# Reading an Antibody Interface, One Mutation at a Time

Our target is a HicB-like antitoxin domain-containing protein from Lentilactobacillus: MKSDIVIYPVVLVEDGSHYFVEAPDFPNGFTQGDNMIDAIKMAMDLIGNLLQDKTNYPKPSEIGTISLKANEQVVYVSVDLTEFRMQHPEVTKIAVEIPAYLDQLAREHELNLSQVTTSVLKTKFGC

The starting antibody has a heavy chain (H:) and a light chain (L:), each numbered sequentially: VH: QVQLQQSGTELVMPGASVKMSCKASGYTFTDYDIHWVKQRPGQGLEWIGSIDPEKDDTSHNEKFKGKATLTVDESSSTAYMQLSSLTSEDSAVYFCSRTETRMRPLDYWGQGTSVTVSS VL: DIVLTQSPAILSVSPGERVSFSCRASQNVSILLHWYQQRTNESPRLIIKYGTNSVSGIPSRFSGSGSGTDFTLSINSVESEDIADYYCQQGNGEPWTFGGGTKLELK

The predicted pose of the binder on its target:
């Protein structure tokens, strides 16, 4: 399976004991971290969450077009969306038919059919 | 010391216009956007709009488009808001406040300008 | 418009009690939610920014938590000077909007 890697610039703004993050290519592209390294990790998570359910991605801005103040820095952040999606799977609803006695047993034992189904599928496919 | 000093109380007639000021000091005026906020007596806060003093670029709450006109005088570090076609609904305290370009909390506020529209 | 619903409308507490203020957004505002205090006949004052961040000059008894749609302002031990109206404000979408406010009273 081919990795789907995206790269975006983010602006880090030093603000007291925190670093504020803006991802200019995203309308809701804001986060923060406790230090510069944490802010970069938070930026990677932000971009992953914004794009994990998308098939079309915004065009990354060129760093040279981003104006910076004295307390601002710009860095590129890389996100492997294939890896991100595997770690943060989207859920879907499906309808399945099962024997009624198994449905009754599952209810009596308070089984979570979603968890059971997911576990079996992971085992079957080596996930 | 950051200060936003607003102009004094206005008593005006219906249908008139009023122009109030917000003079900034203690910081680089063009590094911050100026925002205007309305508060009617005993009521909450309502965002009117903002102006970027460097670009002279404005944003408005659609509700106030045509009612409020935002301008700046960079040389005097002063922002202005003009309210037109005044009605009793415009009787309120009007605050100016500021935000950094990328950082968006309203971190300093003026003392407010009270506008009363008499019958 | 993004609606911010503050609850309760009025909080009556004794000095020294912990109090919490709720703000719920009608859609995700990320970390772009800020809290303001307004004492009688004063302008609003920023007390918490970005949902959780402290503001210089604000007593440490004030704290914030939450992100996305559910936000909480807390005062660990209420003092008489904390009598005021408290507003949340989102800056994620235009128009910027404020909650309806919560009035803090002392018994």
């Amino acid at each position: 399976m081919k990795s789907d890697i995206v790269i975006y610039p983010v602006v880090l703004v030093e603000d007291g004991s925190h670093y504020f993050v803006e991802a200019p290519d995203f309308p809701n592209g804001f986060t923060q971290g406790d230090n510069m390294i944490d802010a970069i990790k938070m930026a990677m998570d932000l971009i992953g969450n914004l794009l994990q359910d998308k098939t079309n991605y915004p065009k990354p801005s060129e760093i040279g077009t981003i104006s910076l103040k004295a307390n601002e820095q710009v860095v590129y952040v890389s996100v492997d969306l294939t890896e991100f999606r595997m770690q943060h799977p989207e859920v879907t609803k499906i309808a399945v038919e099962i024997p009624a006695y198994l449905d009754q047993l599952a209810r009596e034992h308070e089984l979570n059919l979603s968890q059971v189904t997911t576990s079996v599928l992971k085992t079957k496919f080596g996930c | 010391q950051v200060q936003l000093q607003q102009s004094g109380t206005e008593l005006v007639m219906p249908g008139a216009s009023v122009k109030m000021s917000c003079k900034a000091s203690g910081y680089t005026f063009t590094d911050y956007d100026i925002h205007w906020v309305k508060q009617r007596p005993g009521q909450g806060l309502e965002w009117i709009g903002s102006i970027d003093p460097e670009k002279d670029d404005t944003s408005h709450n659609e509700k106030f488009k045509g009612k409020a006109t935002l301008t700046v005088d960079e040389s005097s570090s002063t922002a202005y808001m003009q309210l037109s076609s005044l009605t009793s609904e415009d009787s309120a305290v009007y605050f100016c406040s500021r935000t950094e370009t990328r950082m968006r909390p309203l971190d300093y506020w003026g003392q407010g300008t009270s506008v009363t529209v008499s019958s | 418009d993004i609606v911010l619903t503050q609850s309760p409308a009025i909080l009556s507490v004794s000095p020294g009690e912990r109090v919490s203020f709720s703000c719920r957004a009608s859609q995700n505002v990320s970390i772009l939610l800020h809290w303001y205090q307004q004492r009688t006949n004063e302008s609003p004052r920023l007390i918490i920014k970005y949902g959780t961040n402290s503001v210089s000059g604000i007593p440490s008894r004030f704290s914030g938590s939450g992100s996305g749609t559910d936000f909480t302002l807390s005062i660990n031990s209420v003092e008489s000077e904390d009598i005021a109206d408290y507003y949340c404000q989102q800056g994620n979408g235009e128009p910027w909007t404020f909650g309806g406010g919560t009035k803090l009273e002392l018994k």

Every structure you hear about here, and every gain, loss or tie in binding, is a computed estimate and not a measurement.

## The third heavy loop meets the first light loop

The first design puts glutamine in place of H:Glu100, in the third CDR loop of the heavy chain. In the template, this glutamate has no steady contact with the target. For the glutamine variant, binding to the target probably deteriorates, so the template stays as it is. The model doesn't settle on a reliable pose, so there are no new contacts to read. Glutamine is close to glutamate in size but lacks its negative charge; perhaps that charge helps, though the contacts don't show how.

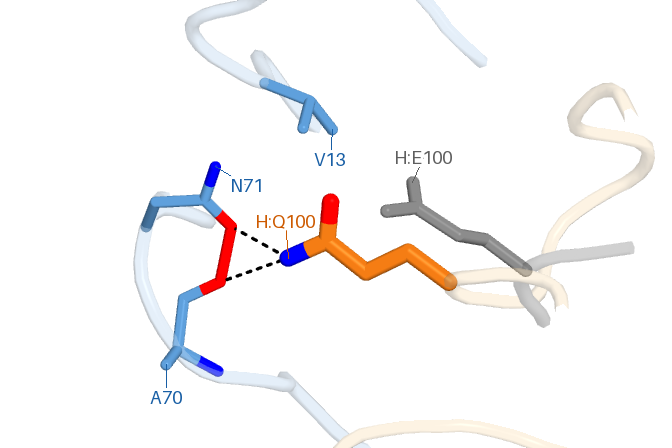
Close-up of glutamine in place of H:Glu100, old side chain gray and new one orange, with the target's Val13, Ala70 and Asn71 in blue. Here and below, any dashes link polar atoms that lie close in one sampled model; the description keeps to bonds found in a majority of the models.

The next design carries two mutations in the first CDR loop of the light chain: proline in place of L:Ser30 and threonine in place of L:Ile31. The serine only grazes the target's Phe30, while the isoleucine packs against the target's Phe20, Thr31 and Gln32. The pair, applied to this binder, is predicted to yield a much looser binder of the target, and the template is kept. The pose is again uncertain. Threonine is smaller and more polar than isoleucine, which may weaken the greasy contact with Phe20, but with both mutations present we can't divide the blame.

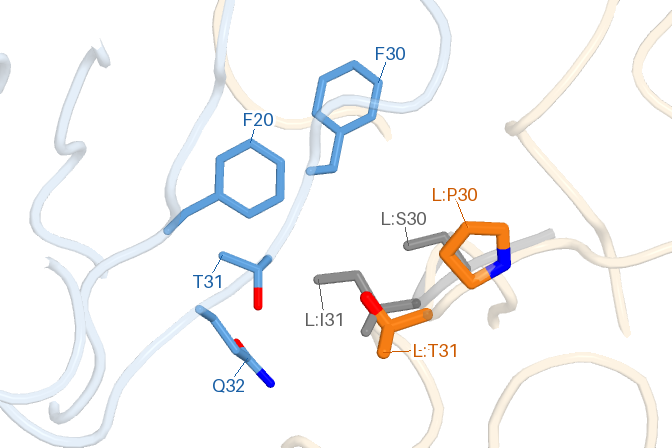
Close-up of proline in place of L:Ser30 and threonine in place of L:Ile31, laid onto the earlier design's pose, with the target's Phe20, Phe30, Thr31 and Gln32.

Now leucine in place of H:Met103, in the third heavy loop. The methionine packs against the target's Val13 and Asp15. Against the target, the leucine variant is predicted to perform far worse than the template, which therefore stands. No dependable pose comes back. Both side chains are hydrophobic, so greasiness alone can't account for the drop. Methionine is unbranched and more flexible, and that shape may matter here.

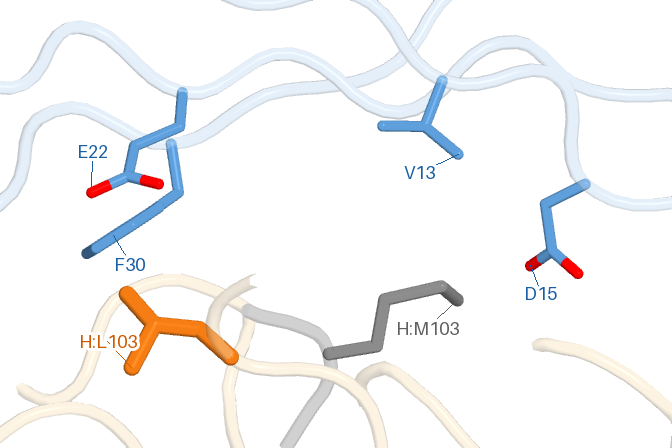
Close-up of leucine in place of H:Met103, with the target's Val13, Asp15, Glu22 and Phe30.

The following design combines glutamate in place of H:Asp57, in the second heavy loop, with glutamine in place of H:Glu100. Neither original residue holds a steady contact with the target. For this double variant, binding to the target probably deteriorates, and neither mutation is carried forward. The model offers no trustworthy pose. The glutamine was predicted to weaken binding by itself, so that loss may simply persist here. The effect of the longer acid at position 57 remains unknown.

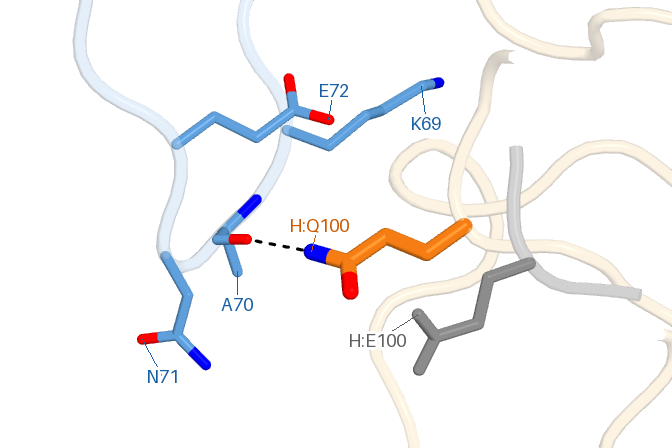
Close-up of glutamine in place of H:Glu100, with the target's Lys69, Ala70, Asn71 and Glu72.

Next comes threonine in place of L:Ile31 by itself. Recall what the isoleucine does: it packs against the target's Phe20, Thr31 and Gln32. This mutation, applied to this binder, is predicted to yield a much looser binder of the target, so isoleucine stays in the template. The contacts of the threonine can't be read with confidence. Still, the result isolates this position: the change is predicted to be costly without any proline beside it. The likely reason is the loss of hydrophobic bulk next to Phe20.

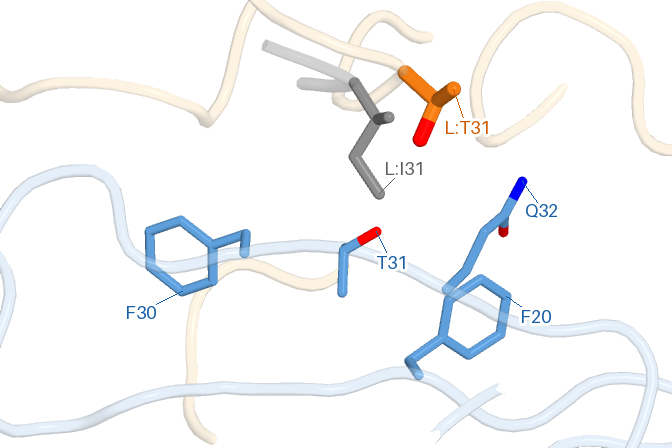
Close-up of threonine in place of L:Ile31, with the target's Phe20, Phe30, Thr31 and Gln32.

## The second light loop and its neighbours

We move to the second CDR loop of the light chain, with tryptophan in place of L:Tyr50. The tyrosine packs against the target's Phe20. Against the target, the tryptophan variant is expected to perform worse than the template, and tyrosine is retained. The pose is not reliable enough to describe. Both side chains are aromatic, but tryptophan is larger, so it may be too bulky for this spot.

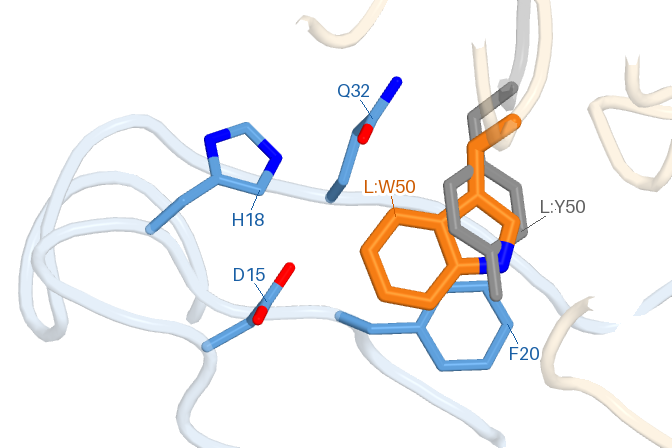
Close-up of tryptophan in place of L:Tyr50, with the target's Asp15, His18, Phe20 and Gln32.

Another double design puts valine in place of H:Arg102 and phenylalanine in place of L:Tyr50. The arginine, in the third heavy loop, does a great deal: it packs against the target's Val11 and Glu72, forms salt bridges with Glu22 and Glu72, and hydrogen-bonds to the backbone of Ser67. The tyrosine packs against Phe20. For this variant, binding to the target probably deteriorates, and by a wide margin; the template holds. No pose can be trusted. Valine has no charge with which to answer the two glutamates, a plausible reason for the loss, but the share due to phenylalanine is not isolated.

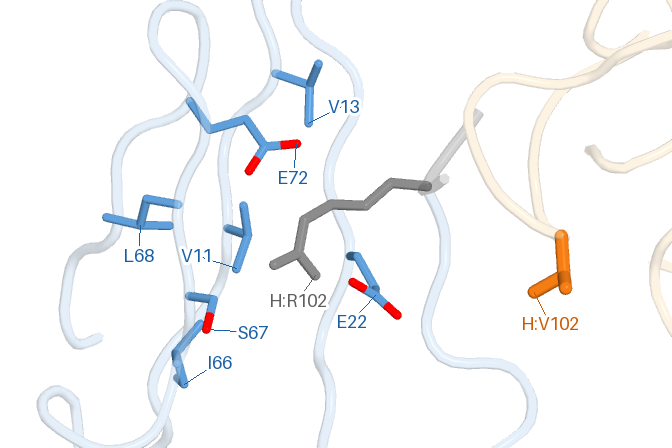
Close-up of valine in place of H:Arg102, laid onto the earlier design's pose, with the target's Val11, Val13, Glu22, Ile66, Ser67, Leu68 and Glu72.

The same arginine changes again, now with methionine in place of H:Arg102 and leucine in place of L:Asn53. The arginine has the contacts just described, and the asparagine, in the second light loop, hydrogen-bonds to the target's Gln32. The two mutations, applied to this binder, are predicted to yield a much looser binder of the target. Neither is kept, and the pose is unclear. Methionine is longer than valine but equally uncharged, so missing charge remains a reasonable suspect. Leucine also can't make the side-chain hydrogen bond that asparagine can, and the two effects can't be separated.

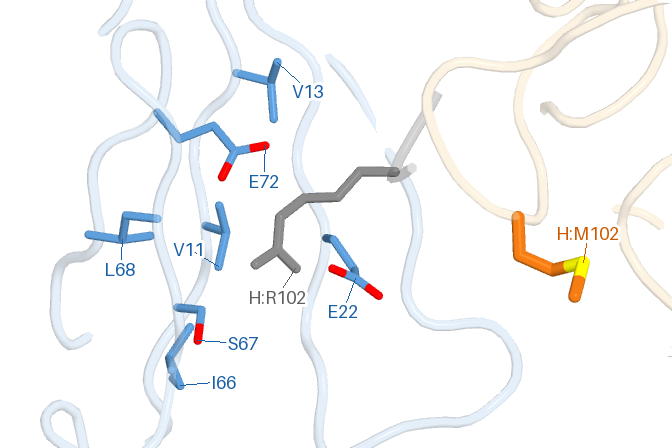
Close-up of methionine in place of H:Arg102, laid onto the earlier design's pose, with the target's Val11, Val13, Glu22, Ile66, Ser67, Leu68 and Glu72.

The next design has valine in place of L:Tyr50 and leucine in place of L:Asn92, the latter in the third light loop. The tyrosine packs against the target's Phe20; the asparagine hydrogen-bonds to the target's Asn28. Against the target, this variant is predicted to perform far better than the template. Both mutations are carried forward, and this design becomes the new template. In its model, valine still packs against Phe20, while leucine gives up the hydrogen bond and packs against Asn28 and Phe30. H:Arg102 also gains packing against Val13. Leucine's hydrophobic side chain probably suits Phe30, although the gain belongs to the pair.

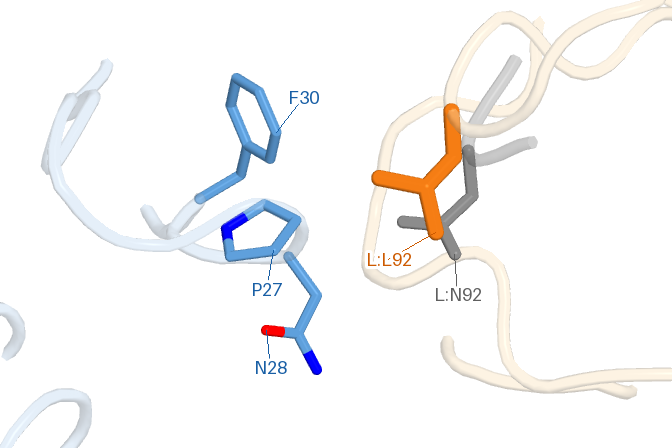
Close-up of leucine in place of L:Asn92, with the target's Pro27, Asn28 and Phe30.

## Both chains around the two phenylalanines

On this template we try aspartate in place of H:Glu100. The glutamate still has no steady contact with the target. For the aspartate variant, binding to the target probably improves, and the mutation joins the template alongside L:Val50 and L:Leu92. The aspartate makes no steady contact either. Elsewhere, L:Thr52 gains a hydrogen bond to the target's Gln32, and L:Asn53 packs against His18. Aspartate is shorter but keeps the negative charge that glutamine lacks. That fits both results here, yet the contacts don't explain how the charge would act.

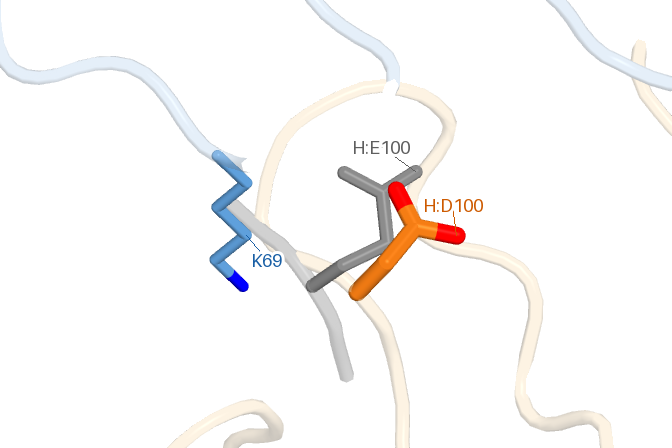
Close-up of aspartate in place of H:Glu100, with the target's Lys69.

Next, valine in place of L:Leu32, in the first light loop. In the current template this leucine packs against both the target's Phe20 and Phe30. The mutation, applied to this binder, is predicted to yield a looser binder of the target, and leucine remains. Valine keeps the packing against Phe30 but loses Phe20. It is the smaller side chain, so it probably fills less of the space between binder and target.

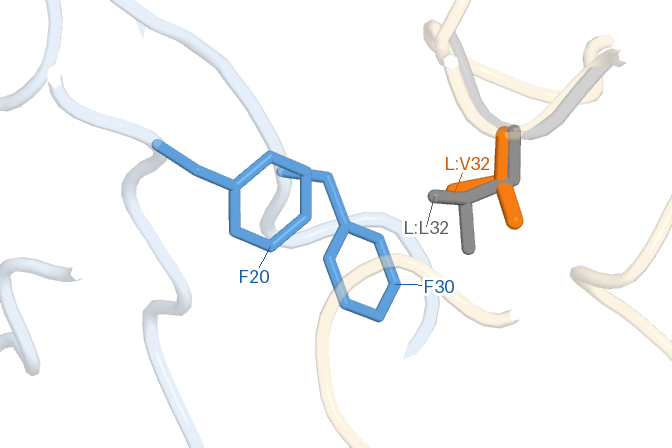
Close-up of valine in place of L:Leu32, with the target's Phe20 and Phe30.

Two mutations follow: phenylalanine in place of L:Leu32 and glycine in place of L:Leu92. Position 32 packs against Phe20 and Phe30, and position 92 against Asn28 and Phe30. Against the target, this variant is predicted to perform far worse than the template, and both leucines stay. The new phenylalanine still packs against Phe20 and Phe30, but glycine has no steady contact. L:Ser30 loses its hydrogen bond to the backbone of Phe30, and L:Val50 trades its packing against Phe20 for a backbone hydrogen bond to Gln32. Glycine has no side chain to cover Phe30, which probably contributes, though the pair is not separated.

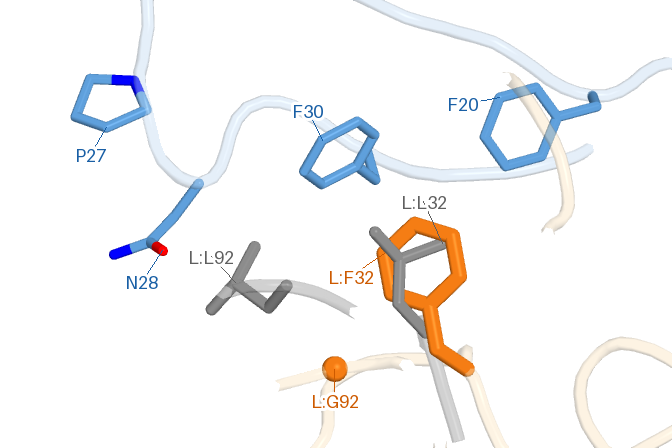
Close-up of phenylalanine in place of L:Leu32 and glycine in place of L:Leu92, with the target's Phe20, Pro27, Asn28 and Phe30.

Now glutamate in place of H:Arg102, together with isoleucine in place of L:Val50. The arginine here packs against the target's Val11, Val13, Phe20 and Glu72, keeps its salt bridges with Glu22 and Glu72, and hydrogen-bonds to the backbone of Ser67. The valine packs against Phe20. For this variant, binding to the target probably deteriorates sharply, so the template is unchanged. The glutamate finds a salt bridge with Lys69 but sits close to Glu72, which has the same charge. The old salt bridges and the bond to Ser67 are gone, as is the backbone hydrogen bond from H:Asp31 to Lys69. Isoleucine still packs against Phe20. The reversed charge is the likelier problem, but the mutations come as a pair.

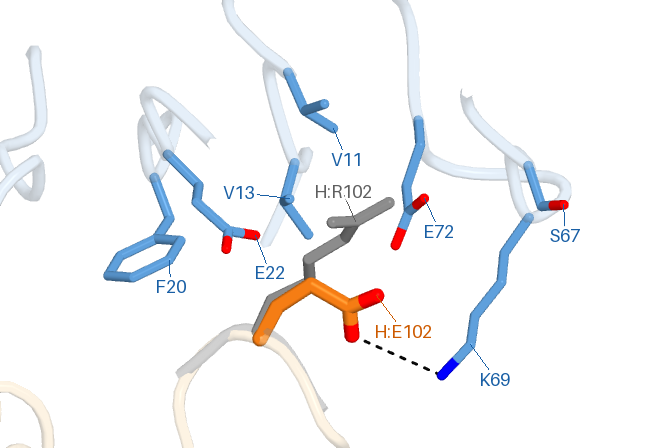
Close-up of glutamate in place of H:Arg102, with the target's Val11, Val13, Phe20, Glu22, Ser67, Lys69 and Glu72.

The next design places asparagine at H:Asp31, in the first heavy loop, and tyrosine at L:Leu32. The aspartate's backbone hydrogen-bonds to the target's Lys69; the leucine packs against Phe20 and Phe30. The two mutations, applied to this binder, are predicted to yield a much looser binder of the target, and neither is adopted. The pose is too uncertain to interpret. Tyrosine is bulkier and more polar than leucine, which may suit this greasy site poorly, but asparagine also removes a negative charge, and nothing here separates them.

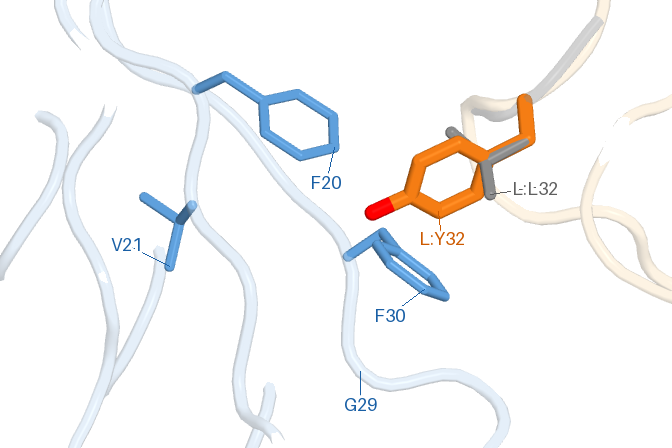
Close-up of tyrosine in place of L:Leu32, laid onto the earlier design's pose, with the target's Phe20, Val21, Gly29 and Phe30.

Tyrosine in place of L:Leu32 returns, this time with alanine in place of L:Ser30. The serine hydrogen-bonds to the backbone of the target's Phe30 and packs against that residue; the leucine packs against Phe20 and Phe30. Against the target, this variant is predicted to perform far worse than the template, which is left as it was. Once more the model gives no firm pose. Alanine can't make the serine's side-chain hydrogen bond, and tyrosine again adds size and polarity. Either could contribute.

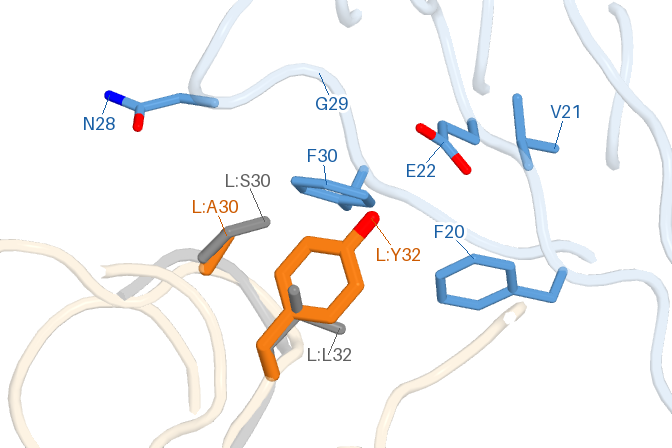
Close-up of alanine in place of L:Ser30 and tyrosine in place of L:Leu32, laid onto the earlier design's pose, with the target's Phe20, Val21, Glu22, Asn28, Gly29 and Phe30.

## The whole interface

The best design overall is the one with L:Val50, L:Leu92 and H:Asp100, predicted to bind far better than the starting antibody: VH: QVQLQQSGTELVMPGASVKMSCKASGYTFTDYDIHWVKQRPGQGLEWIGSIDPEKDDTSHNEKFKGKATLTVDESSSTAYMQLSSLTSEDSAVYFCSRTDTRMRPLDYWGQGTSVTVSS VL: DIVLTQSPAILSVSPGERVSFSCRASQNVSILLHWYQQRTNESPRLIIKVGTNSVSGIPSRFSGSGSGTDFTLSINSVESEDIADYYCQQGLGEPWTFGGGTKLELK

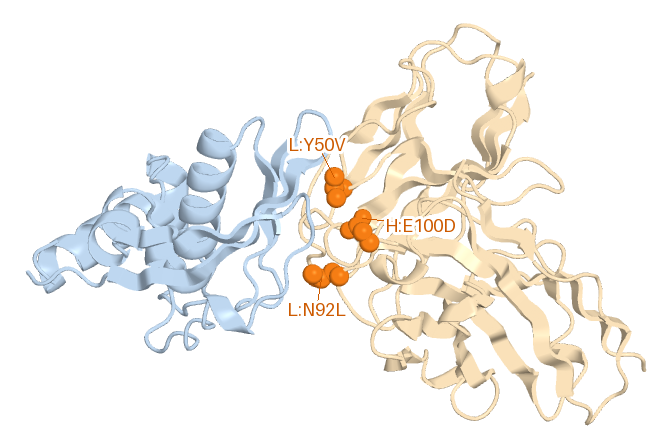
The whole final complex, target pale blue and binder pale orange, with the side chains that differ from the start as orange spheres.

So what does this target want from a binder? The predictions favor hydrophobic side chains of moderate size around the target's Phe20 and Phe30. At L:31, isoleucine is favored over threonine. At L:32, leucine is favored over the smaller valine, while phenylalanine and tyrosine appear only in weaker pairs. At L:50, valine works within the best design, and the much larger tryptophan looks unfavorable in the starting one. At L:92, leucine is part of the largest predicted gain, and glycine part of a large predicted loss.

On the heavy chain, the predictions favor a long, positively charged arginine at H:102, facing the target's Glu22 and Glu72. Valine, methionine and glutamate all accompany large predicted losses there, though always beside a second mutation. Methionine is favored over leucine at H:103, so similar hydrophobicity is no guarantee of a safe swap. At H:100, an acid is favored over glutamine, and the shorter aspartate over glutamate, for reasons the contacts leave open.

Around this core, keep the polar contacts: L:Ser30 to the backbone of Phe30, L:Asn53 and L:Thr52 to Gln32, and L:Lys49 in its salt bridge with Asp15. The evidence for these is thinner, since the first two change only in pairs and the last two are never changed. What the predictions most advise against is removing the charge at H:102 or trimming the greasy side chains that cover the two phenylalanines.